# Tuning an antibody against a plasmid maintenance killer protein

The starting design is an antibody Fv that sits across an exposed loop of a plasmid maintenance system killer protein from Spirosomataceae. All structures and binding effects described here are computed, and none has been measured.

Target: MIIEFDNDDLYNYYLGSFKGKPKFPMAVQNQFRKVVSLFQTASSFSEIKKINSLRIHPLKRDLMGYYSARINDQYRLIFELKSEENGDEVLEIIIIEDLTDYH

Starting design: VH: QVQLLQGGAGLLKPSETLSLTCAVYGGSFDDSDLSWIRQPPGKGLEWIGEIDDEGNTKYNPSLESRISISVDTSKNQVFLRVRFVTAADTAVYFCSGDGEDGGVKVEFLIWGQGTMVTVSS VL: DIVMTQSPLSLPVTPGEPASISCRSSQSYVNIFGRQTLVWYLQKPGQAPHLLIYLVSKRLSGVPGRFSGSGSGTDFTLKISRVEVEDVGVYYCMQISPDRDTFGQGTKLEIK

Here is the predicted structure of the unmutated complex.
């Protein structure tokens, strides 16, 4: 799937080019890169929803329109799903919004 | 499919307590809310409040002192009580629940049939 | 308290022509991701309300492309580029915050 970032810091973490004081433990950064790479290589959103360890689910209330995927017990990857038509095809785009700590 | 069936009395005198029920069939509200919404005759929708599957509530601040929402998980039922009713509480009362549509957790996806409540003078 | 004010309250339209509905909040709300949580519902005659637009401008899947939402701060707009007969009903804006939902008064769209 196509991956876009609405968060420049997360884009730089994904590339391994982040400059500045780390905000996340290295284990979290590594898992984040792994999960985003898994999203990129998947052919559809329905494929990644079947991955039980990610616990992908839509969010409610003032977070309506967002999804959560599990990074570990403390961290969640927050993203949006966008669908675009390209001729007879529907392109699914994942927009990475945030990597958030429950604490 | 999840369905919401409403019950309770529809005619009250001023100062009485309104009691309504909403029974849930065909599923559960895991990580979802059930809300109460009313519509006075000829007017728009007014959110009353909500309850989650753990019993946590949120109320419209203008009504908060007079309302309570509760759940009986063993009966899969949600309740609304409105104390000290006046003519201003005359409305159609709905329960409504969240659901997924188009990949979004939509508020107010599923609606009960509504209960007309009239507060006489 | 939060008040949502819609205008107009009644909107007669000829089919094929555009329509525009305004919604103003007395207080803006921005969620933890910096996004505004303004939604639009349509209640068609004899039906329950259904969602059209969320996060100010995102169309729910299956909503026709003639519907668009926009706005920022406290001022929001729903536009229909070409009204169809099936678009009749009452349109509500609503602001979602962590502790409450607040509806506008509704705008009745009808064919003239």
């Amino acid at each position: 799937m196509i991956i876009e970032f609405d968060n420049d810091d997360l884009y730089n973490y994904y590339l391994g080019s982040f400059k500045g004081k780390p905000k996340f433990p290295m284990a979290v950064q590594n898992q984040f890169r792994k999960v985003v790479s898994l999203f990129q290589t998947a052919s559809s959103f329905s494929e990644i929803k079947k991955i039980n360890s990610l616990r992908i689910h839509p969010l409610k209330r003032d977070l309506m329109g967002y999804y959560s995927a599990r990074i570990n017990d403390q961290y969640r990857l927050i993203f949006e799903l966008k669908s675009e038509e390209n001729g007879d095809e529907v392109l699914e785009i994942i927009i990475i919004e945030d990597l958030t700590d429950y604490h | 499919q999840v369905q919401l069936l409403q019950g309770g009395a529809g005619l009250l005198k001023p100062s009485e307590t309104l009691s309504l029920t909403c029974a849930v069939y065909g599923g559960s509200f895991d990580d979802s809310d059930l809300s109460w919404i009313r519509q006075p005759p000829g007017k728009g929708l007014e959110w009353i409040g909500e309850i989650d599957d753990e019993g946590n509530t949120k109320y419209n601040p203008s009504l908060e002192s007079r309302i309570s929402i509760s759940v009986d998980t063993s009966k899969n039922q949600v309740f609304l009580r409105v104390r000290f009713v006046t003519a201003a509480d005359t409305a159609v009362y709905f329960c409504s629940g969240d659901g997924e549509d188009g990949g979004v957790k939509v508020e107010f996806l599923i609606w009960g049939q509504g209960t007309m409540v009239t507060v006489s003078s | 308290d939060i008040v949502m004010t819609q205008s107009p309250l009644s909107l007669p339209v000829t089919p094929g022509e555009p329509a525009s509905i305004s919604c103003r909040s007395s207080q803006s709300y921005v969620n933890i991701f910096g996004r505004q949580t303004l939604v639009w519902y349509l209640q068609k005659p004899g039906q329950a309300p259904h969602l059209l637009i969320y996060l100010v401008s995102k169309r729910l899947s299956g909503v026709p492309g003639r519907f668009s939402g926009s706005g920022s701060g406290t001022d929001f707009t729903l536009k229909i580029s070409r009204v169809e007969v099936e678009d009749v009903g009452v349109y509500y804006c609503m602001q979602i915050s962590p502790d409450r939902d607040t509806f506008g008064q509704g705008t009745k769209l009808e064919i003239k």

Binder residues are marked HC (heavy chain) or LC (light chain) and numbered sequentially along each chain. Unmarked residues belong to the target.

The target loop runs from Pro58 to Gly65. HC CDR3 lies along it, while acidic residues from both chains surround Arg61. LC CDR1 and CDR2 reach onto the neighbouring strands around Tyr66 and Glu80. Each design below is compared with its parent, the best design up to that point.

1. Isoleucine in place of HC Glu100, lysine in place of LC Thr37 and tyrosine in place of LC Leu55 make predicted binding far weaker. The original residues touch Pro58, Asp62 and Tyr66, respectively. The mutant has no reliable placement on the target, so its contacts cannot tell us which mutation is responsible.

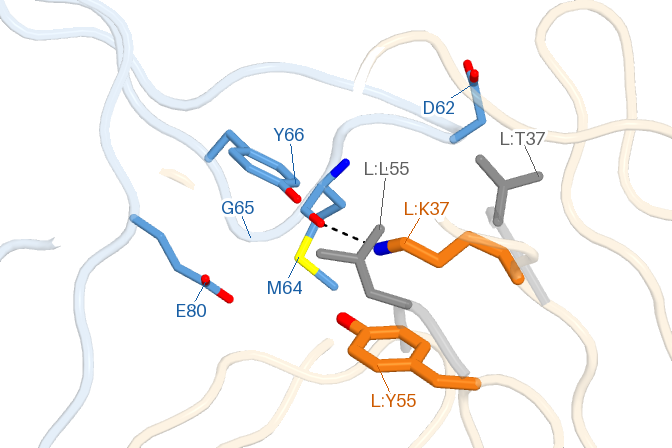
Lysine at LC 37 and tyrosine at LC 55 near Asp62, Tyr66 and Glu80, with old side chains gray, new ones orange and target residues blue. Only one of the repeated predictions is pictured each time, with dashes for its possible hydrogen bonds; the text goes by what most predictions agree on, which may be fewer bonds.

2. Asparagine in place of HC Lys105 leaves predicted binding about the same. The shorter, neutral side chain still meets Pro58 and Lys60 but loses Leu59, suggesting that this CDR3 position does not need a positive charge. The parent stays.

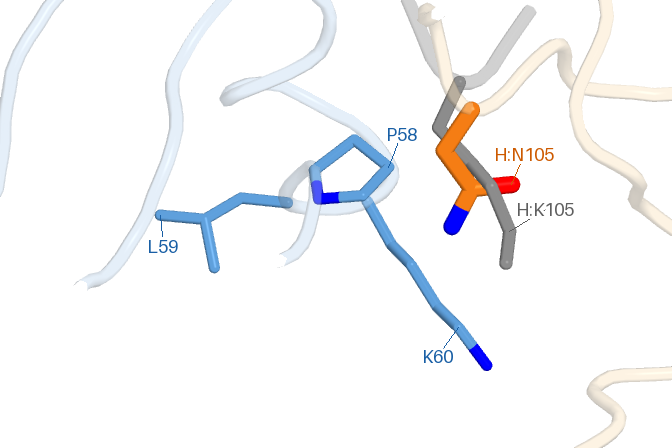
Asparagine at HC 105 beside Pro58, Leu59 and Lys60.

3. With aspartate in place of HC Gly103, valine in place of LC Asn31 and lysine in place of LC Tyr54, the design is predicted to bind far worse. In the parent, the glycine's backbone hydrogen-bonds to Tyr67, the asparagine bonds to the Asp62 backbone, and the tyrosine covers Met64 and Gly65. No dependable binding position emerges for the mutant.

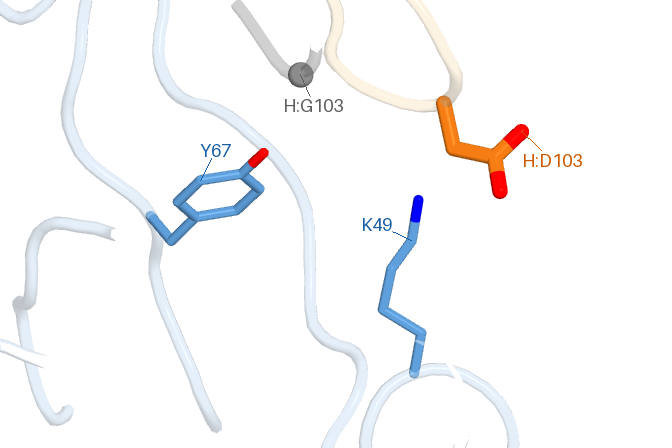
Aspartate at HC 103 near Lys49 and Tyr67, overlaid on the parent's pose.

4. Lysine in place of LC Tyr54, on its own, is predicted to weaken binding greatly. Again the complex is uncertain. A flexible, charged chain is probably a poor substitute for this framework ring against Met64 and Gly65, and the mutation could by itself account for the previous result.

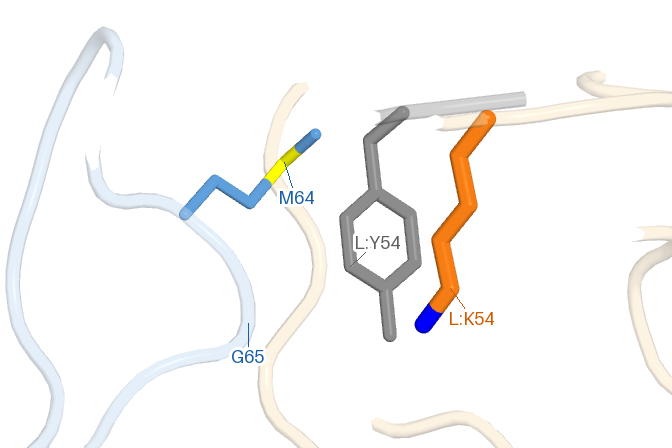
Lysine at LC 54 with Met64 and Gly65.

5. A design with glycine in place of HC Asp31 and isoleucine in place of HC Val104 comes out behind in the prediction. HC 31 only grazes Lys60 either way. The valine rests against Met64, whereas isoleucine merely brushes it and nearby residues. The larger side chain may fit less well, though the glycine could also contribute.

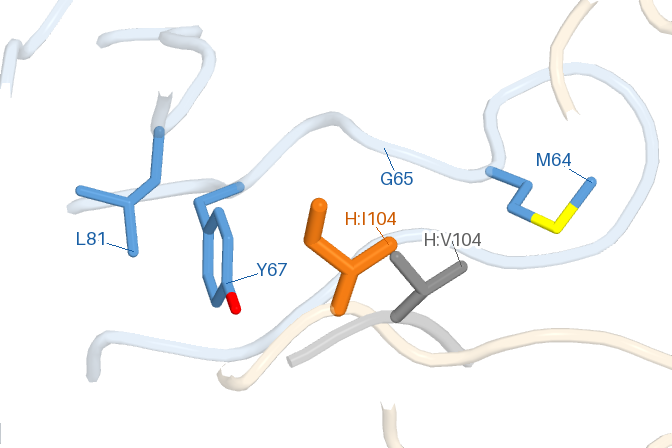
Isoleucine at HC 104 among Met64, Gly65, Tyr67 and Leu81.

6. Glutamine in place of LC Ile96 is expected to reduce affinity sharply. Isoleucine lies against both Arg61 and Asp62, but glutamine keeps only Arg61, and the backbone hydrogen bond from LC Arg100 to Arg61 disappears. Even beside charged residues, a branched nonpolar side chain seems useful, perhaps because it supports their carbon portions.

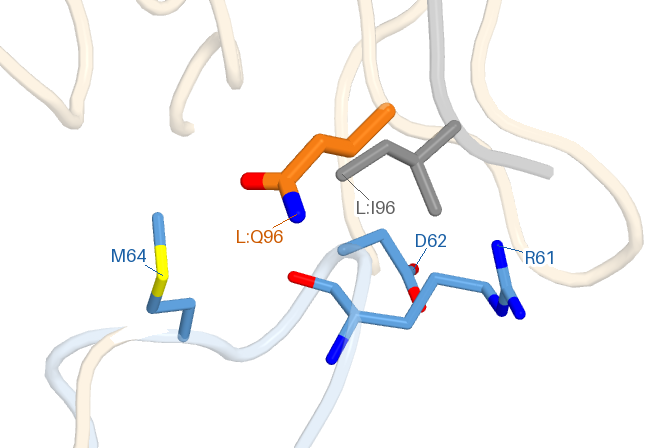
Glutamine at LC 96 near Arg61, Asp62 and Met64.

7. Tyrosine in place of HC Gly103, valine in place of LC Phe33 and tryptophan in place of LC Arg35 yield much weaker predicted binding. The phenylalanine normally nestles among Leu63, Tyr66, Ile78 and Asp98, and the arginine forms salt bridges with Glu80 and Glu97. Losing the ring or the charge could be costly, as could crowding at the glycine, but the mutant has no trustworthy pose to settle it.

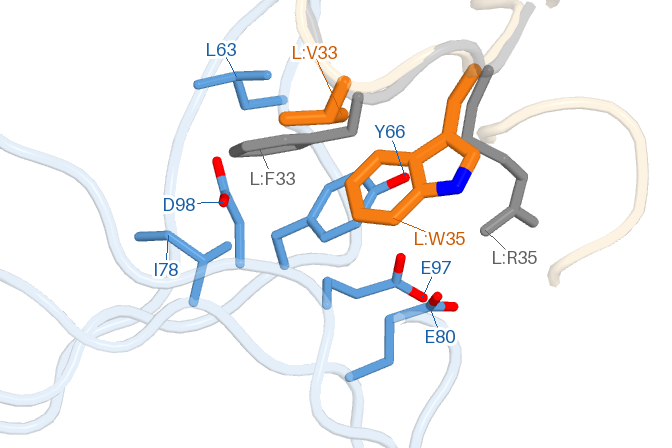
Valine at LC 33 and tryptophan at LC 35, overlaid on the parent's pose, near Leu63, Tyr66, Glu80 and Glu97.

8. Glutamate in place of HC Asp98 and leucine in place of HC Lys105 are together predicted to strengthen binding. The aspartate has no stable target contact, while the longer glutamate reaches Lys60 and forms a salt bridge. Leucine keeps contact with Pro58 and Lys60 while removing a positive charge beside the latter. Since neutral asparagine made little difference there, charge removal alone seems an unlikely explanation. Both mutations enter the parent.

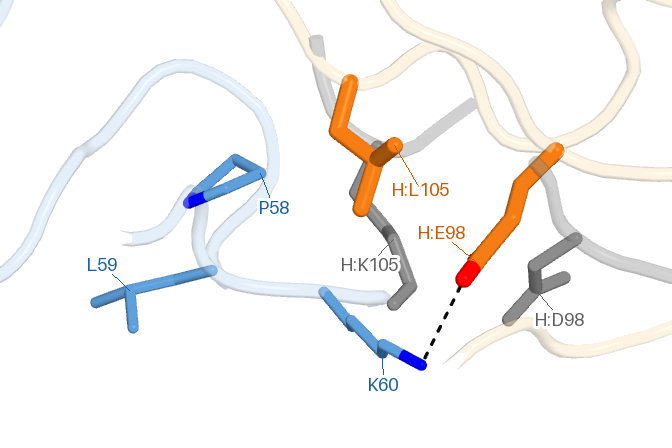
Glutamate at HC 98 and leucine at HC 105 with Pro58, Leu59 and Lys60.

9. With histidine in place of HC Asp31, phenylalanine in place of HC Leu105 and isoleucine in place of LC Tyr29, the design falls far behind in the prediction. Histidine preserves a backbone hydrogen bond to Lys60, but phenylalanine loses that residue and touches only Pro58. Isoleucine cannot make the tyrosine's hydrogen bond and loses Asp62 altogether. Either loss may matter.

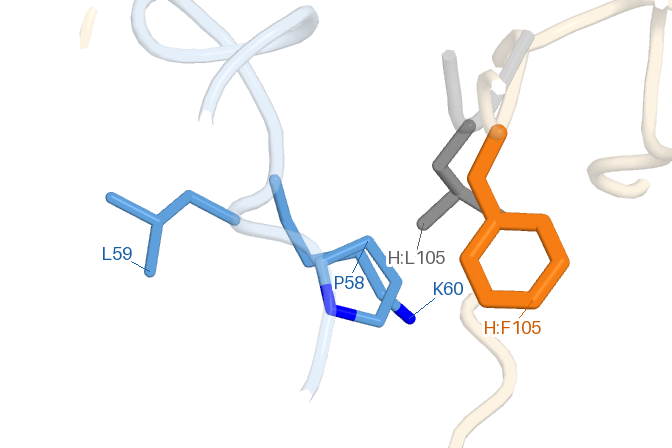
Phenylalanine at HC 105 near Pro58, Leu59 and Lys60.

10. Isoleucine in place of LC Phe33, lysine in place of LC Thr37 and tyrosine in place of LC Lys58 are predicted to weaken binding greatly. The mutations alter the parent's contacts with the Leu63 patch, Asp62 and Glu80, respectively. The mutant's placement is too uncertain to divide the blame.

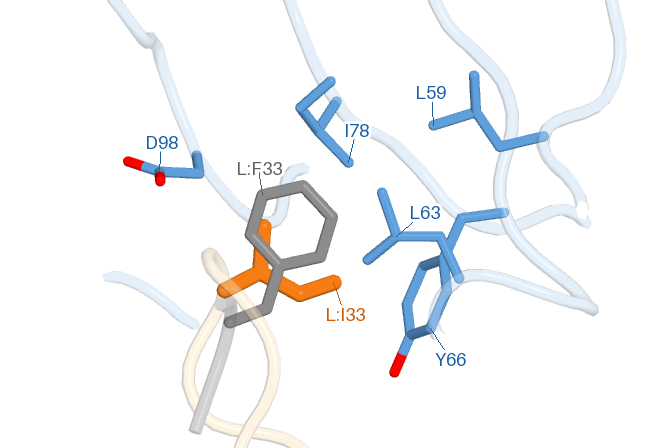
Isoleucine at LC 33 near Leu63, Tyr66 and Ile78.

11. Tyrosine in place of LC Lys58, alone this time, is expected to enhance affinity. The lysine's salt bridge to Glu80 gives way to a hydrogen bond, and the ring lies against Glu80 and Lys82. LC Arg59 also gains a salt bridge to Glu85. Broader contact apparently outweighs an exposed charge pair, and the previous loss probably involves the other mutations. This design becomes the parent.

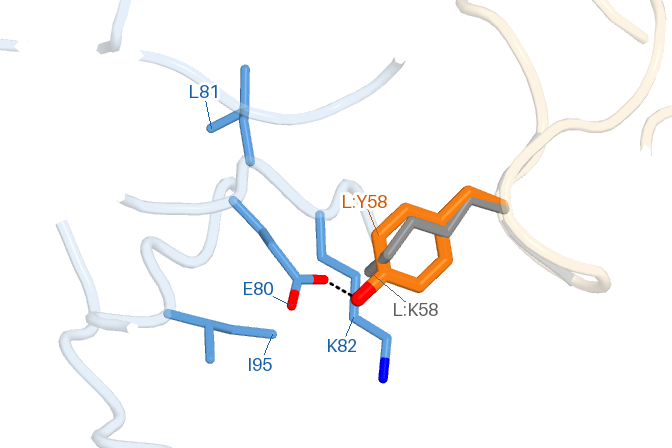
Tyrosine at LC 58 near Glu80 and Lys82, with the old binder overlaid on the new pose.

12. Methionine in place of HC Glu50, asparagine in place of HC Glu107 and tyrosine in place of LC Phe33 give a design predicted to bind better. Both glutamates' salt bridges to Arg61 go, though methionine still touches it and asparagine meets Met64. Tyrosine keeps the ring's contacts and adds a hydrogen bond to Asp98. Arg61 remains paired with LC Asp101, so the extra acids may be dispensable. Credit cannot be divided, and all three mutations carry forward.

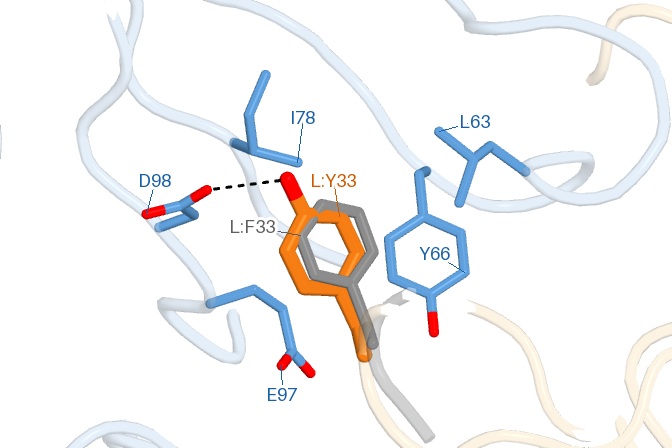
Tyrosine at LC 33 with Leu63, Tyr66, Ile78, Glu97 and Asp98.

13. With phenylalanine in place of LC Tyr33 and lysine in place of LC Tyr58, predicted binding is weaker. These reversions remove the hydrogen bond to Asp98 and the contact with Lys82, while restoring the Glu80 salt bridge. The result agrees with design 11 but does not isolate the value of the LC Tyr33 hydroxyl.

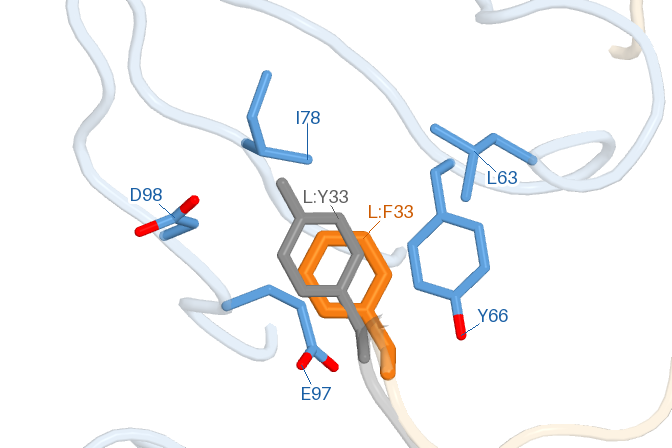
Phenylalanine restored at LC 33 near Leu63, Tyr66 and Asp98.

14. Histidine in place of LC Tyr58 and tryptophan in place of LC Asp101 are expected to reduce affinity sharply. The smaller histidine holds neither Glu80 nor Lys82. Tryptophan touches Arg61 but cannot replace the aspartate's salt bridge. HC Asp33 now pairs with Arg61, apparently without making up the loss.

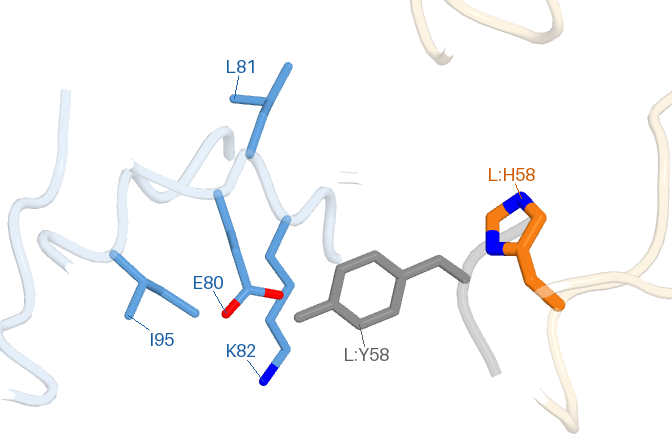
Histidine at LC 58 near Glu80 and Lys82.

15. Proline in place of HC Leu105, together with asparagine in place of LC Tyr54, comes out far behind in the prediction. Proline keeps Pro58 and meets Tyr67, but loses Leu59 and Lys60. Asparagine loses the hold on Met64 and Gly65. That fits the need for a ring suggested by design 4, although proline may also distort HC CDR3.

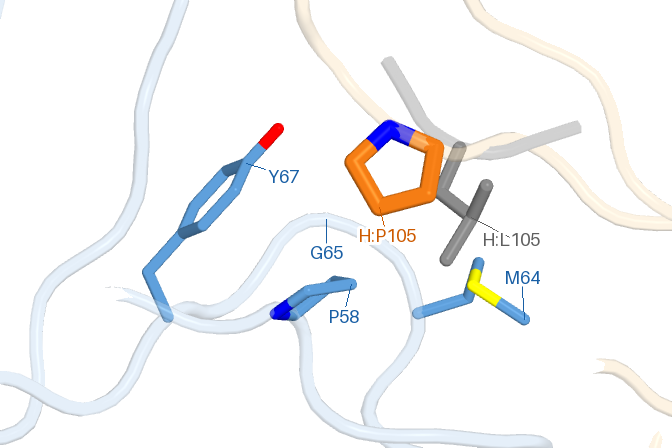
Proline at HC 105 near Pro58 and Tyr67, with the old binder overlaid on the new pose.

16. The design with glutamate in place of HC Met50 and histidine in place of LC Asn31 is predicted to bind far worse. Glutamate regains its Arg61 salt bridge. Histidine touches Asp62, Leu63 and Tyr66 but lacks the asparagine's hydrogen bonds to the Asp62 backbone and Tyr66. Those bonds may be the main loss, though neither mutation is tested alone.

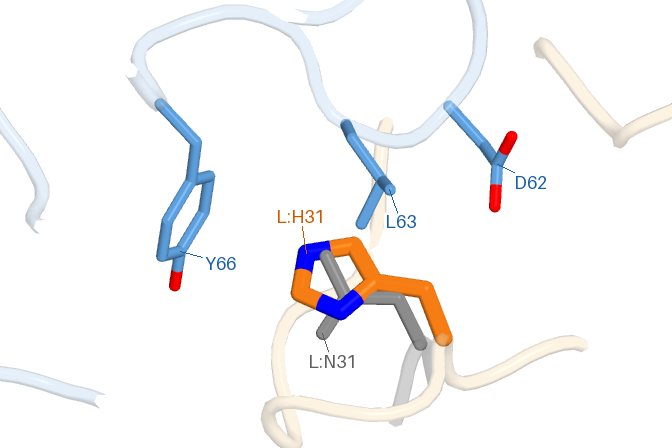
Histidine at LC 31 with Asp62, Leu63 and Tyr66.

The best design overall is design 12, predicted to bind far better than the start and with a confidently modelled interface. It carries HC Met50, HC Glu98, HC Leu105, HC Asn107, LC Tyr33 and LC Tyr58.

Final design: VH: QVQLLQGGAGLLKPSETLSLTCAVYGGSFDDSDLSWIRQPPGKGLEWIGMIDDEGNTKYNPSLESRISISVDTSKNQVFLRVRFVTAADTAVYFCSGEGEDGGVLVNFLIWGQGTMVTVSS VL: DIVMTQSPLSLPVTPGEPASISCRSSQSYVNIYGRQTLVWYLQKPGQAPHLLIYLVSYRLSGVPGRFSGSGSGTDFTLKISRVEVEDVGVYYCMQISPDRDTFGQGTKLEIK

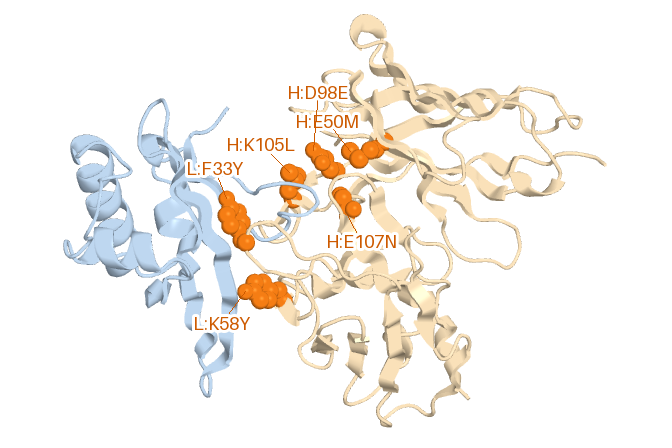
The final complex, with the target pale blue, the binder pale orange and side chains that differ from the start as orange spheres.

The predictions favor a binder that grips the Pro58 to Gly65 loop and lays aromatic rings on and beside it. The clearest preferences, each supported by a single mutation, are tyrosine at LC 54 over Met64 and Gly65, tyrosine at LC 58 by Glu80 and Lys82, and isoleucine at LC 96 against Arg61 and Asp62.

Combined mutations lend more tentative support to tyrosine at LC 33, hydrogen bonding from LC Tyr29 and LC Asn31, and a compact HC Gly103 and HC Val104 followed by HC Leu105. The favored charges are HC Glu98 reaching Lys60, LC Asp101 pairing with Arg61, and LC Arg35 facing Glu80 and Glu97.

The predictions argue against trading the rings for smaller or flexible side chains, putting glutamine at LC 96 and, less certainly, placing lysine at LC 37. They also discourage simply maximizing salt bridges, since the best design gives some up in exchange for neutral side chains that fit the surface.